# Side-chain substitutions in a minibinder against a nucleotidyltransferase domain protein

The target was a nucleotidyltransferase domain-containing protein from Alphaproteobacteria: MTTGSVPPELLDAIVEYFRPLRVILFGSAARGDAGPDSDIDLLVILDDAAPPEKLTLAAGYHSRRSYHRATDVIPCRETVFRRKSRIVGTLAYTAAREGRVVYERR

The starting design was an 83-residue minibinder: MSYLEKIKENPYLFRAWKEVEKRARRLAKKYGIDNVESIIKRFVRLFFYTAQFMGSSPKAIEKLKKNFFEFVDPVLYDLAKRQ

A model of the two together, with the target as the first chain:
């Protein structure tokens, strides 16, 4: 699944809730291995000023609203993402190299 | 290496995961959730992923654990309602 890798309703809900700098699709969907029922894995890059309560998996879960398909939404601060993306073996490193940016703030 | 094996490399993180796993299994039993093992596999993956964005100190790991409970509880409750 490529263009339909992130359903618009899911992405819109996440963007509305988080007002992120970027959203990066990673995992099987980013590699092109996904079918319609595969997990959607999203890394949500937030401004460093984002309130701490938005940096939790609970926030990610609630941001999906009623979207129920297997979706993992993982928020992190931009500075932390940038630092970790330089460290081989981290999720951030893999997402930066193999992920697909599906939203970017203008 | 499995996500669990990676978590075991940090004793503080592994102890925190064991508490999360215990809570998840208790709630899954309470709610009558089918196929709890697939849910645990998803949670261990997410726990490992989110740990990478926290510091490695015991205090940072304790906060990760508590934030993770706030995720686990509603996920399991909602899953049970849909079964």
């Amino acid at each position: 699944m490529t263009t339909g890798s992130v359903p618009p309703e899911l992405l819109d809900a996440i963007v509305e809730y988080f007002r992120p700098l970027r959203v990066i699709l990673f995992g099987s969907a980013a590699r092109g291995d996904a079918g319609p029922d595969s997990d959607i894995d999203l890394l949500v890059i937030l401004d460093d000023a984002a309130p701490p309560e938005k940096l939790t998996l609970a926030a990610g879960y609630h941001s999906r609203r009623s979207y129920h398909r297997a979706t993992d939404v993982i928020p992190c601060r931009e500075t932390v993402f940038r630092r970790k993306s330089r460290i081989v073996g981290t999720l951030a490193y893999t997402a930066a190299r193999e992920g697909r940016v599906v939203y970017e703030r203008r | 290496m499995s996500y669990l094996e990676k978590i075991k490399e940090n004793p503080y993180l592994f102890r925190a995961w064991k508490e999360v796993e215990k809570r998840a299994r208790r709630l899954a039993k309470k709610y009558g959730i089918d196929n709890v093992e697939s849910i645990i596999k998803r949670f261990v993956r997410l726990f490992f992923y989110t740990a990478q964005f926290m510091g490695s100190s015991p205090k940072a790991i304790e906060k990760l654990k508590k934030n993770f409970f706030e995720f686990v509880d509603p996920v399991l409750y909602d899953l049970a309602k849909r079964q």

The site combined an acidic patch (target D39, D41 and D72), a hydrophobic surface (F26, L43, I74, C76, V80 and L91) and a helix carrying L57, A58 and Y61. The binder's third helix covered the first two regions, while its fourth lay against the target helix.

All structures and binding effects here were computed, not measured. Each variant was built on the working design, the best one up to that point, and its substitutions were kept only if it improved on that design.

## 1. Q52L

Binder Q52 lay against target T90 and hydrogen-bonded with K84 and the backbone of L91. According to the prediction, Q52L made the binder worse at holding the target.

Leucine packed on target L91 and made a backbone hydrogen bond to it, but lost K84 and T90, while binder R42 let go of target T71 and D72. This spot may suit a side chain that can hydrogen-bond.

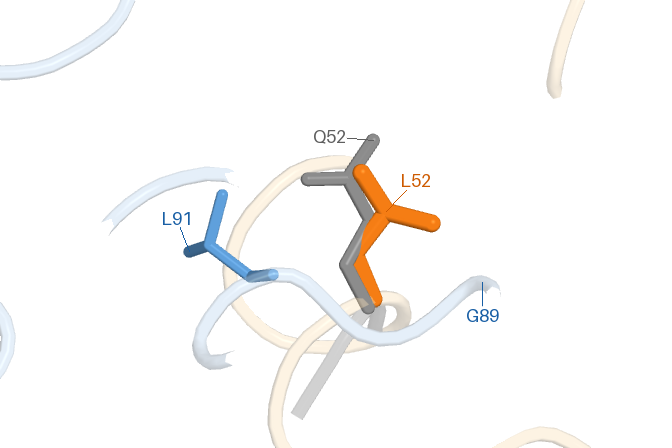
Q52L near target G89 and L91, with the old binder laid onto the new pose (old side chain gray, new one orange, target residues blue). Each close-up shows one of several predicted models, with close polar atoms joined by dashes; the description keeps to bonds found in a majority of the models.

## 2. R45S

Binder R45 formed salt bridges with target D39 and D72. Our calculations indicated that R45S strongly disfavored complex formation.

Serine made no lasting contact with the target. Being short and uncharged, it probably left the acidic patch without an important partner.

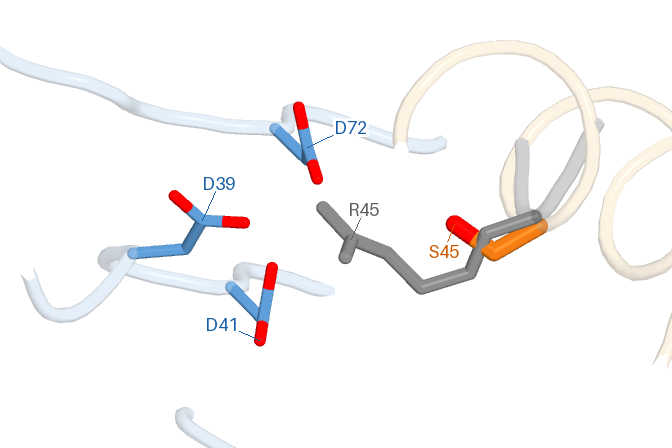
R45S with target D39, D41 and D72.

## 3. F71V + P74M

Binder F71 rested on target L57, A58 and Y61, while P74 only grazed Y61. Following F71V + P74M, the binder was expected to bind much less tightly.

Valine kept target L57 and A58 but no longer reached Y61, and methionine settled on A58 and Y61. The methionine may have been a poor stand-in for the missing ring, though the two effects could not be separated.

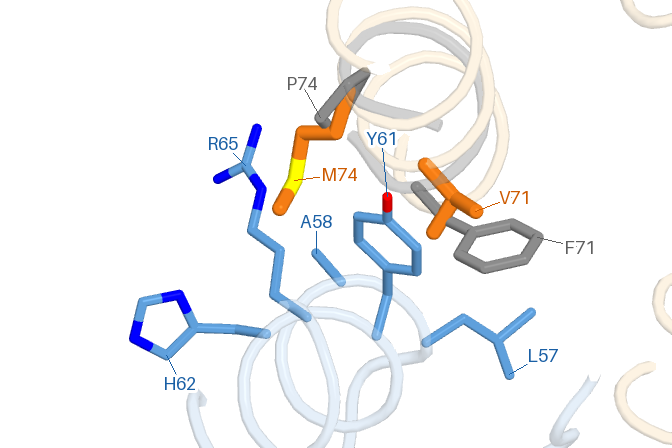
F71V + P74M with target L57, A58, Y61, H62 and R65.

## 4. Y49R + V75A

Binder Y49 packed against target F26, I74 and L91, and V75 against Y61. The prediction was that Y49R + V75A left the binder far worse at holding the target.

Arginine kept those hydrophobic neighbors and added salt bridges to target D41 and D72, and alanine still touched Y61. The new charge pairs may not have repaid the cost of partly burying a charge, or the smaller alanine may have packed too loosely.

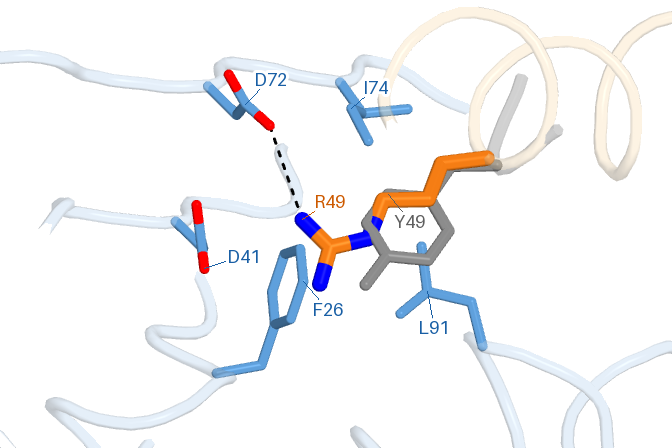
Y49R with target F26, D41, D72, I74 and L91.

## 5. V75I

Binder V75, which sat against target Y61, was lengthened by one carbon. In our calculations, V75I weighed heavily against complex formation.

Isoleucine also packed on target Y61, while binder T50 lost target L57 and binder Q52 and N67 gained hydrogen bonds to the target backbone. The extra bulk may have nudged the helices, but these contacts did not explain so large an effect.

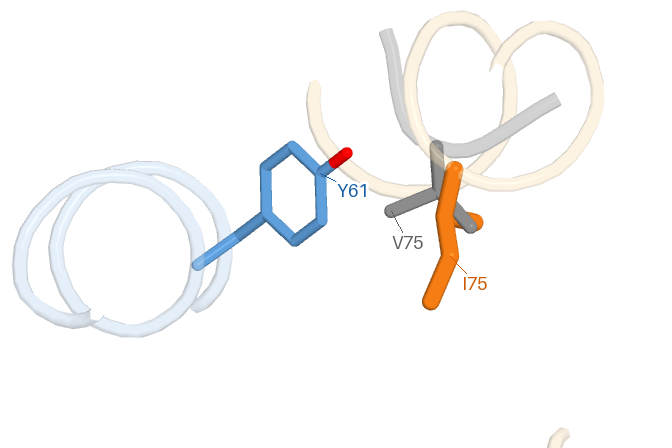
V75I with target Y61.

## 6. Y49L + T50V

Binder Y49 covered target F26, I74 and L91, and its neighbor T50 touched L57. With Y49L + T50V, predicted binding was less tight.

Valine kept target L57 and added I74, but leucine only brushed D41, D72 and L91. Losing the aromatic ring's reach across the hydrophobic surface seemed the likelier cause, although neither substitution was tried alone.

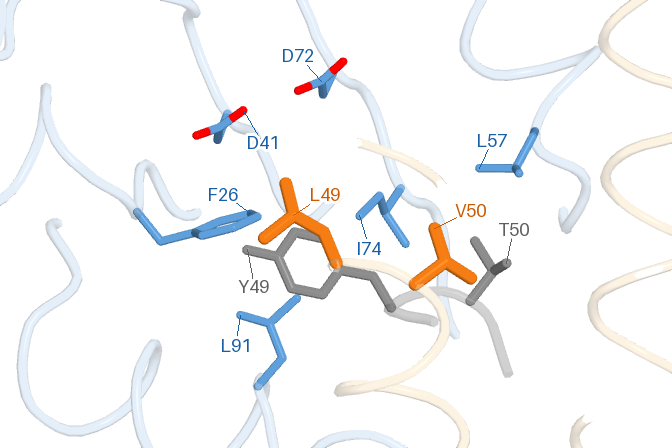
Y49L + T50V with target F26, D41, L57, D72, I74 and L91.

## 7. L46M + F71A

Binder L46 packed on target D72 and I74, and F71 on L57, A58 and Y61. According to the prediction, L46M + F71A greatly weakened the binder's hold.

Methionine kept leucine's partners and added target L57. Alanine, like valine before it, fell short of Y61, which pointed toward the missing phenyl ring without clearing the methionine.

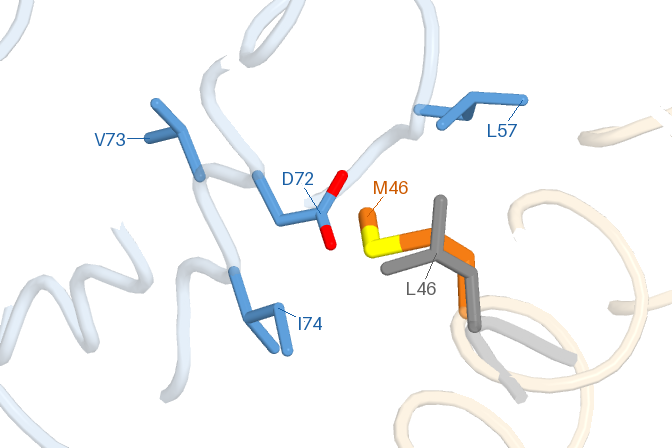
L46M with target L57, D72, V73 and I74.

## 8. R42K + T50H

Binder R42 paired with target D72 and hydrogen-bonded to the backbone of T71, but sat near the like charge of R64. Binder T50 touched target L57. Our calculations indicated that R42K + T50H favored complex formation, and this became the working design.

Lysine bridged target D39 and D72 without the close approach to R64. Histidine packed on target T56 and L57 and hydrogen-bonded to the backbone of L55, while binder R45 gained target D41. Better charge matching, fuller packing or both could have been responsible.

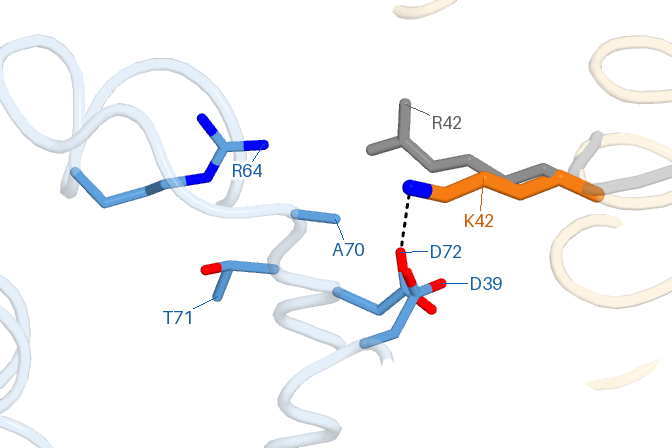
R42K with target D39, R64, A70, T71 and D72.

## 9. R82M

Binder R82, near the C-terminus, made only glancing contact with target Y61. Following R82M, the binder was expected to bind about as tightly as the working design, so the substitution was not kept.

Methionine found no regular partner on the target. The position was probably too peripheral for its charge to matter.

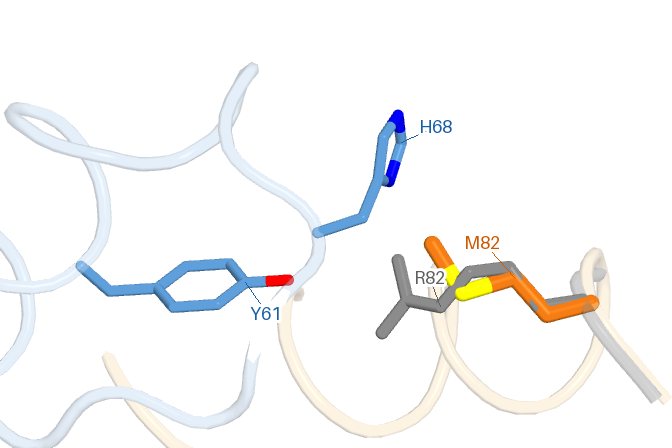
R82M with target Y61 and H68.

## 10. R45K + L46Y

Binder R45 now bridged target D39, D41 and D72, beside L46 on D72 and I74. By the prediction, R45K + L46Y made the binder much worse at holding the target.

Lysine kept the same salt bridges. Tyrosine traded target I74 for L57 and a hydrogen bond to the backbone of V73, while binder K42 lost target D72 and H50 lost L55 and T56. The larger ring may have displaced its neighbors, or lysine may have paired less effectively than arginine.

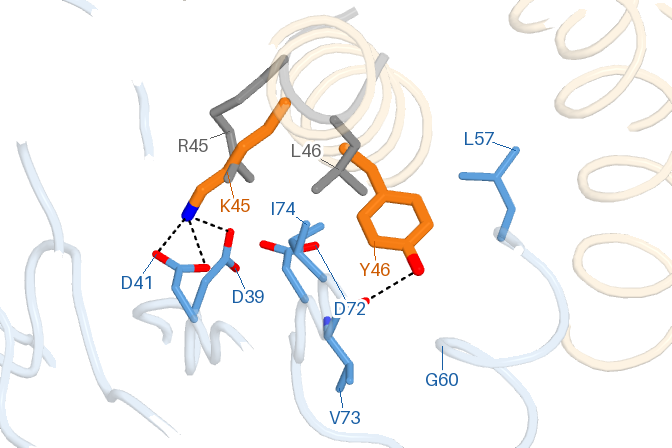
R45K + L46Y with target D39, D41, L57, G60, D72, V73 and I74.

## 11. L46I + F53M

Binder L46 touched target D72 and I74, and F53 sat in a pocket formed by L43, I74, C76, V80, L91 and A92. Our calculations showed L46I + F53M strongly disfavoring the complex.

Methionine retained only target C76 and L91, and isoleucine exchanged I74 for L57. A flexible chain probably filled the pocket less well than a ring, though the isoleucine may have contributed too.

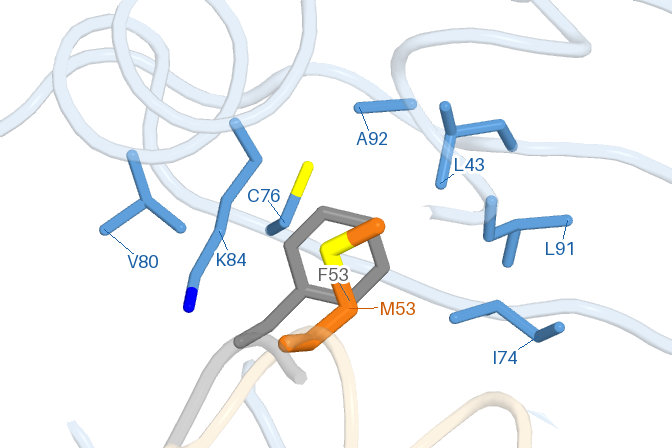
F53M with target L43, I74, C76, V80, K84, L91 and A92.

## 12. F53M + D78V

Here the substitution at pocket-filling binder F53 was paired with one at D78, which hydrogen-bonded to and packed on target Y61. After F53M + D78V, much weaker binding was expected.

Methionine reached target L43, C76 and L91 but missed I74, V80 and A92. Valine, whose side chain cannot hydrogen-bond, lost Y61. Either loss could have mattered, although an underfilled pocket was common to both F53M variants.

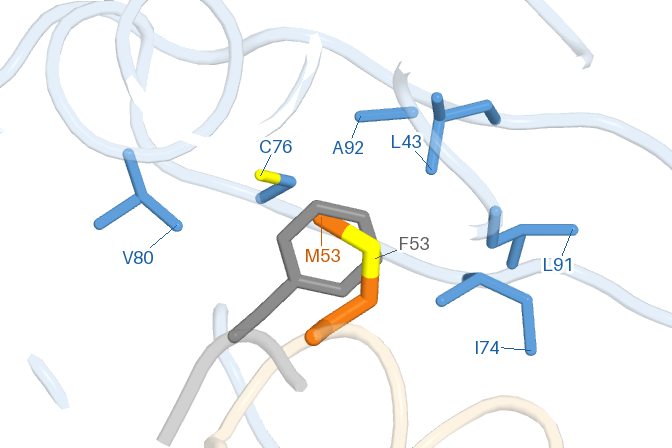
F53M with target L43, I74, C76, V80, L91 and A92.

## 13. F71W

Binder F71, lying across target L57, A58 and Y61, was given a larger ring system. According to the prediction, F71W made the binder far worse at holding the target.

Tryptophan kept target L57 and Y61 but lost A58, and binder H50 came away from target L55 and T56. Aromatic character alone was apparently not enough, perhaps because the indole was too wide to sit flush.

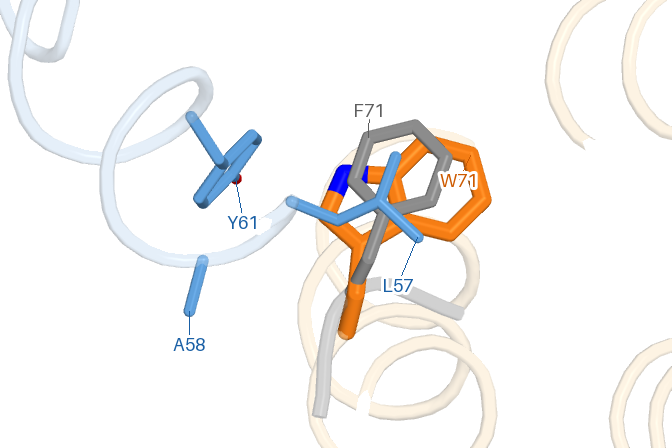
F71W with target L57, A58 and Y61.

## 14. K42F + M54G

Binder K42 formed salt bridges with target D39 and D72, whereas M54, in a loop, had no stable target contact. Our calculations indicated that K42F + M54G sharply disfavored complex formation.

Phenylalanine packed on target Y61 instead, and binder R45 lost target D41. Glycine stayed clear of the target. Removing a positive charge from the acidic patch was a plausible cause, but glycine might also have loosened the loop.

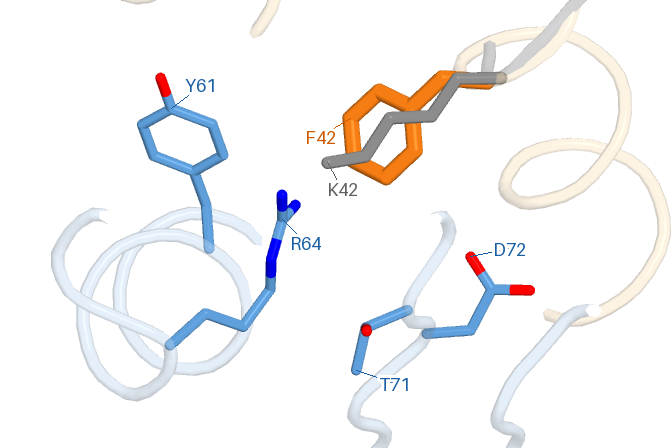
K42F with target Y61, R64, T71 and D72, the old binder laid onto the new pose.

## 15. F71L

This variant put an aliphatic side chain in place of binder F71 on target L57, A58 and Y61. Following F71L, the binder was predicted to bind far less tightly.

Leucine touched the same residues and nothing changed elsewhere, so the contacts did not explain the result. Together with the valine, alanine and tryptophan variants, it suggested that the size and flat face of a phenyl ring fitted this helix best.

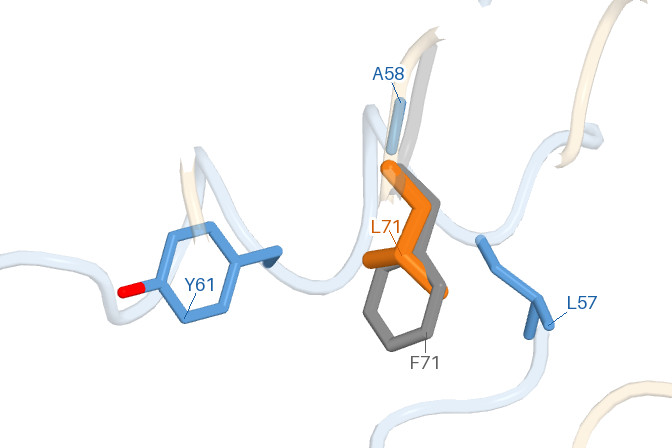
F71L with target L57, A58 and Y61.

## 16. L64F

Binder L64, in the fourth helix, had no consistent contact with the target. According to the prediction, L64F made the binder better at holding the target, and it joined R42K + T50H in the working design.

Phenylalanine did not touch the target either. However, binder H50 gained target I74 and moved its hydrogen bond from the backbone of L55 to that of P75. Binder F53 exchanged target I74 for F81, and Q52 lost T90. The effect was presumably indirect, perhaps through altered packing between the binder's helices.

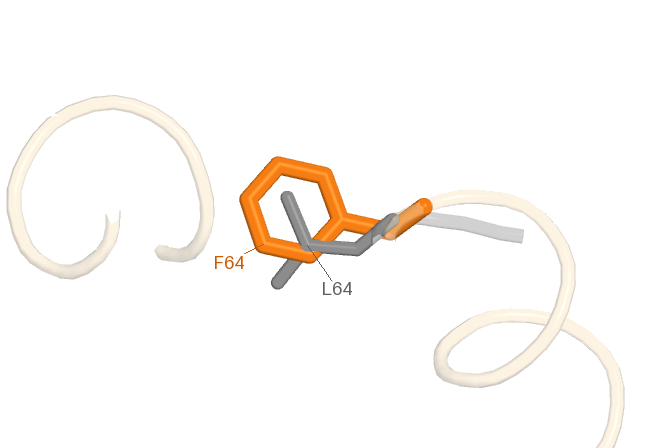
L64F, with no target residue close enough to be drawn.

## 17. F53A + P74F

Binder F53 now contacted target L43, C76, V80, F81, L91 and A92, and P74 rested on Y61 and H62. Our calculations indicated that F53A + P74F strongly disfavored complex formation.

No reliable binding pose emerged, so the new contacts could not be read. Emptying the pocket would fit the F53M results, but a bulky ring at position 74 might also have interfered.

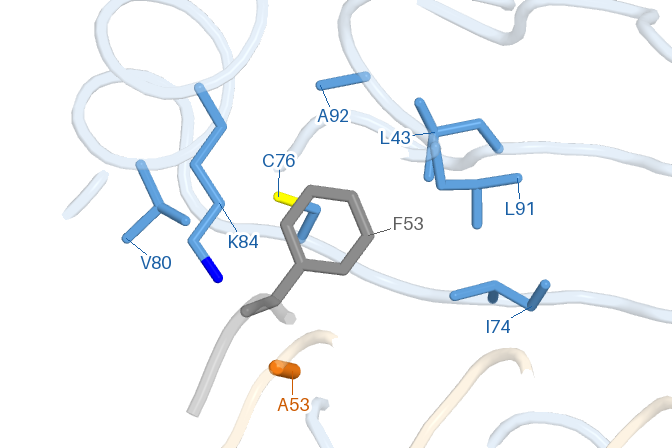
F53A with target L43, I74, C76, V80, K84, L91 and A92.

## The final design

The best design overall was variant 16, carrying R42K + T50H + L64F: MSYLEKIKENPYLFRAWKEVEKRARRLAKKYGIDNVESIIKKFVRLFFYHAQFMGSSPKAIEKFKKNFFEFVDPVLYDLAKRQ

Its predicted binding was far better than that of the starting design, and its interface was modelled with confidence.

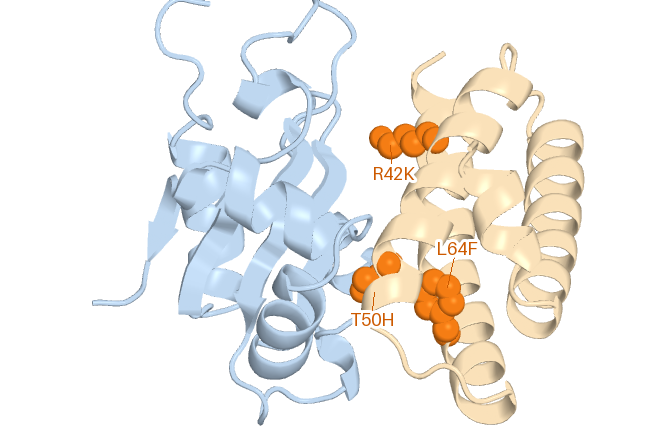
The final complex, with the target pale blue, the binder pale orange and the side chains that differ from the start as orange spheres.

## What this target wants from a binder

The predictions favored positive charge facing target D39, D41 and D72, supplied by lysine at binder position 42 and arginine at 45. On the hydrophobic surface they favored binder L46 against target I74, Y49 across F26, I74 and L91, and F53 in the pocket by C76 and V80. Binder H50 added packing and a hydrogen bond to the target backbone, and Q52 was preferred over leucine. The support for positions 42, 46, 49, 50 and 53 came only from paired substitutions.

Against the target helix, the predictions favored phenylalanine at binder position 71 and valine at 75, with P74 and the hydrogen-bonding D78 also meeting target Y61. Away from the interface, phenylalanine was favored at binder position 64, while 82 tolerated methionine.

The changes to avoid, by these predictions, were removing charge at the acidic patch, replacing the rings at 49, 53 or 71, and adding bulk at 75. Keeping or gaining contacts did not by itself make a design better.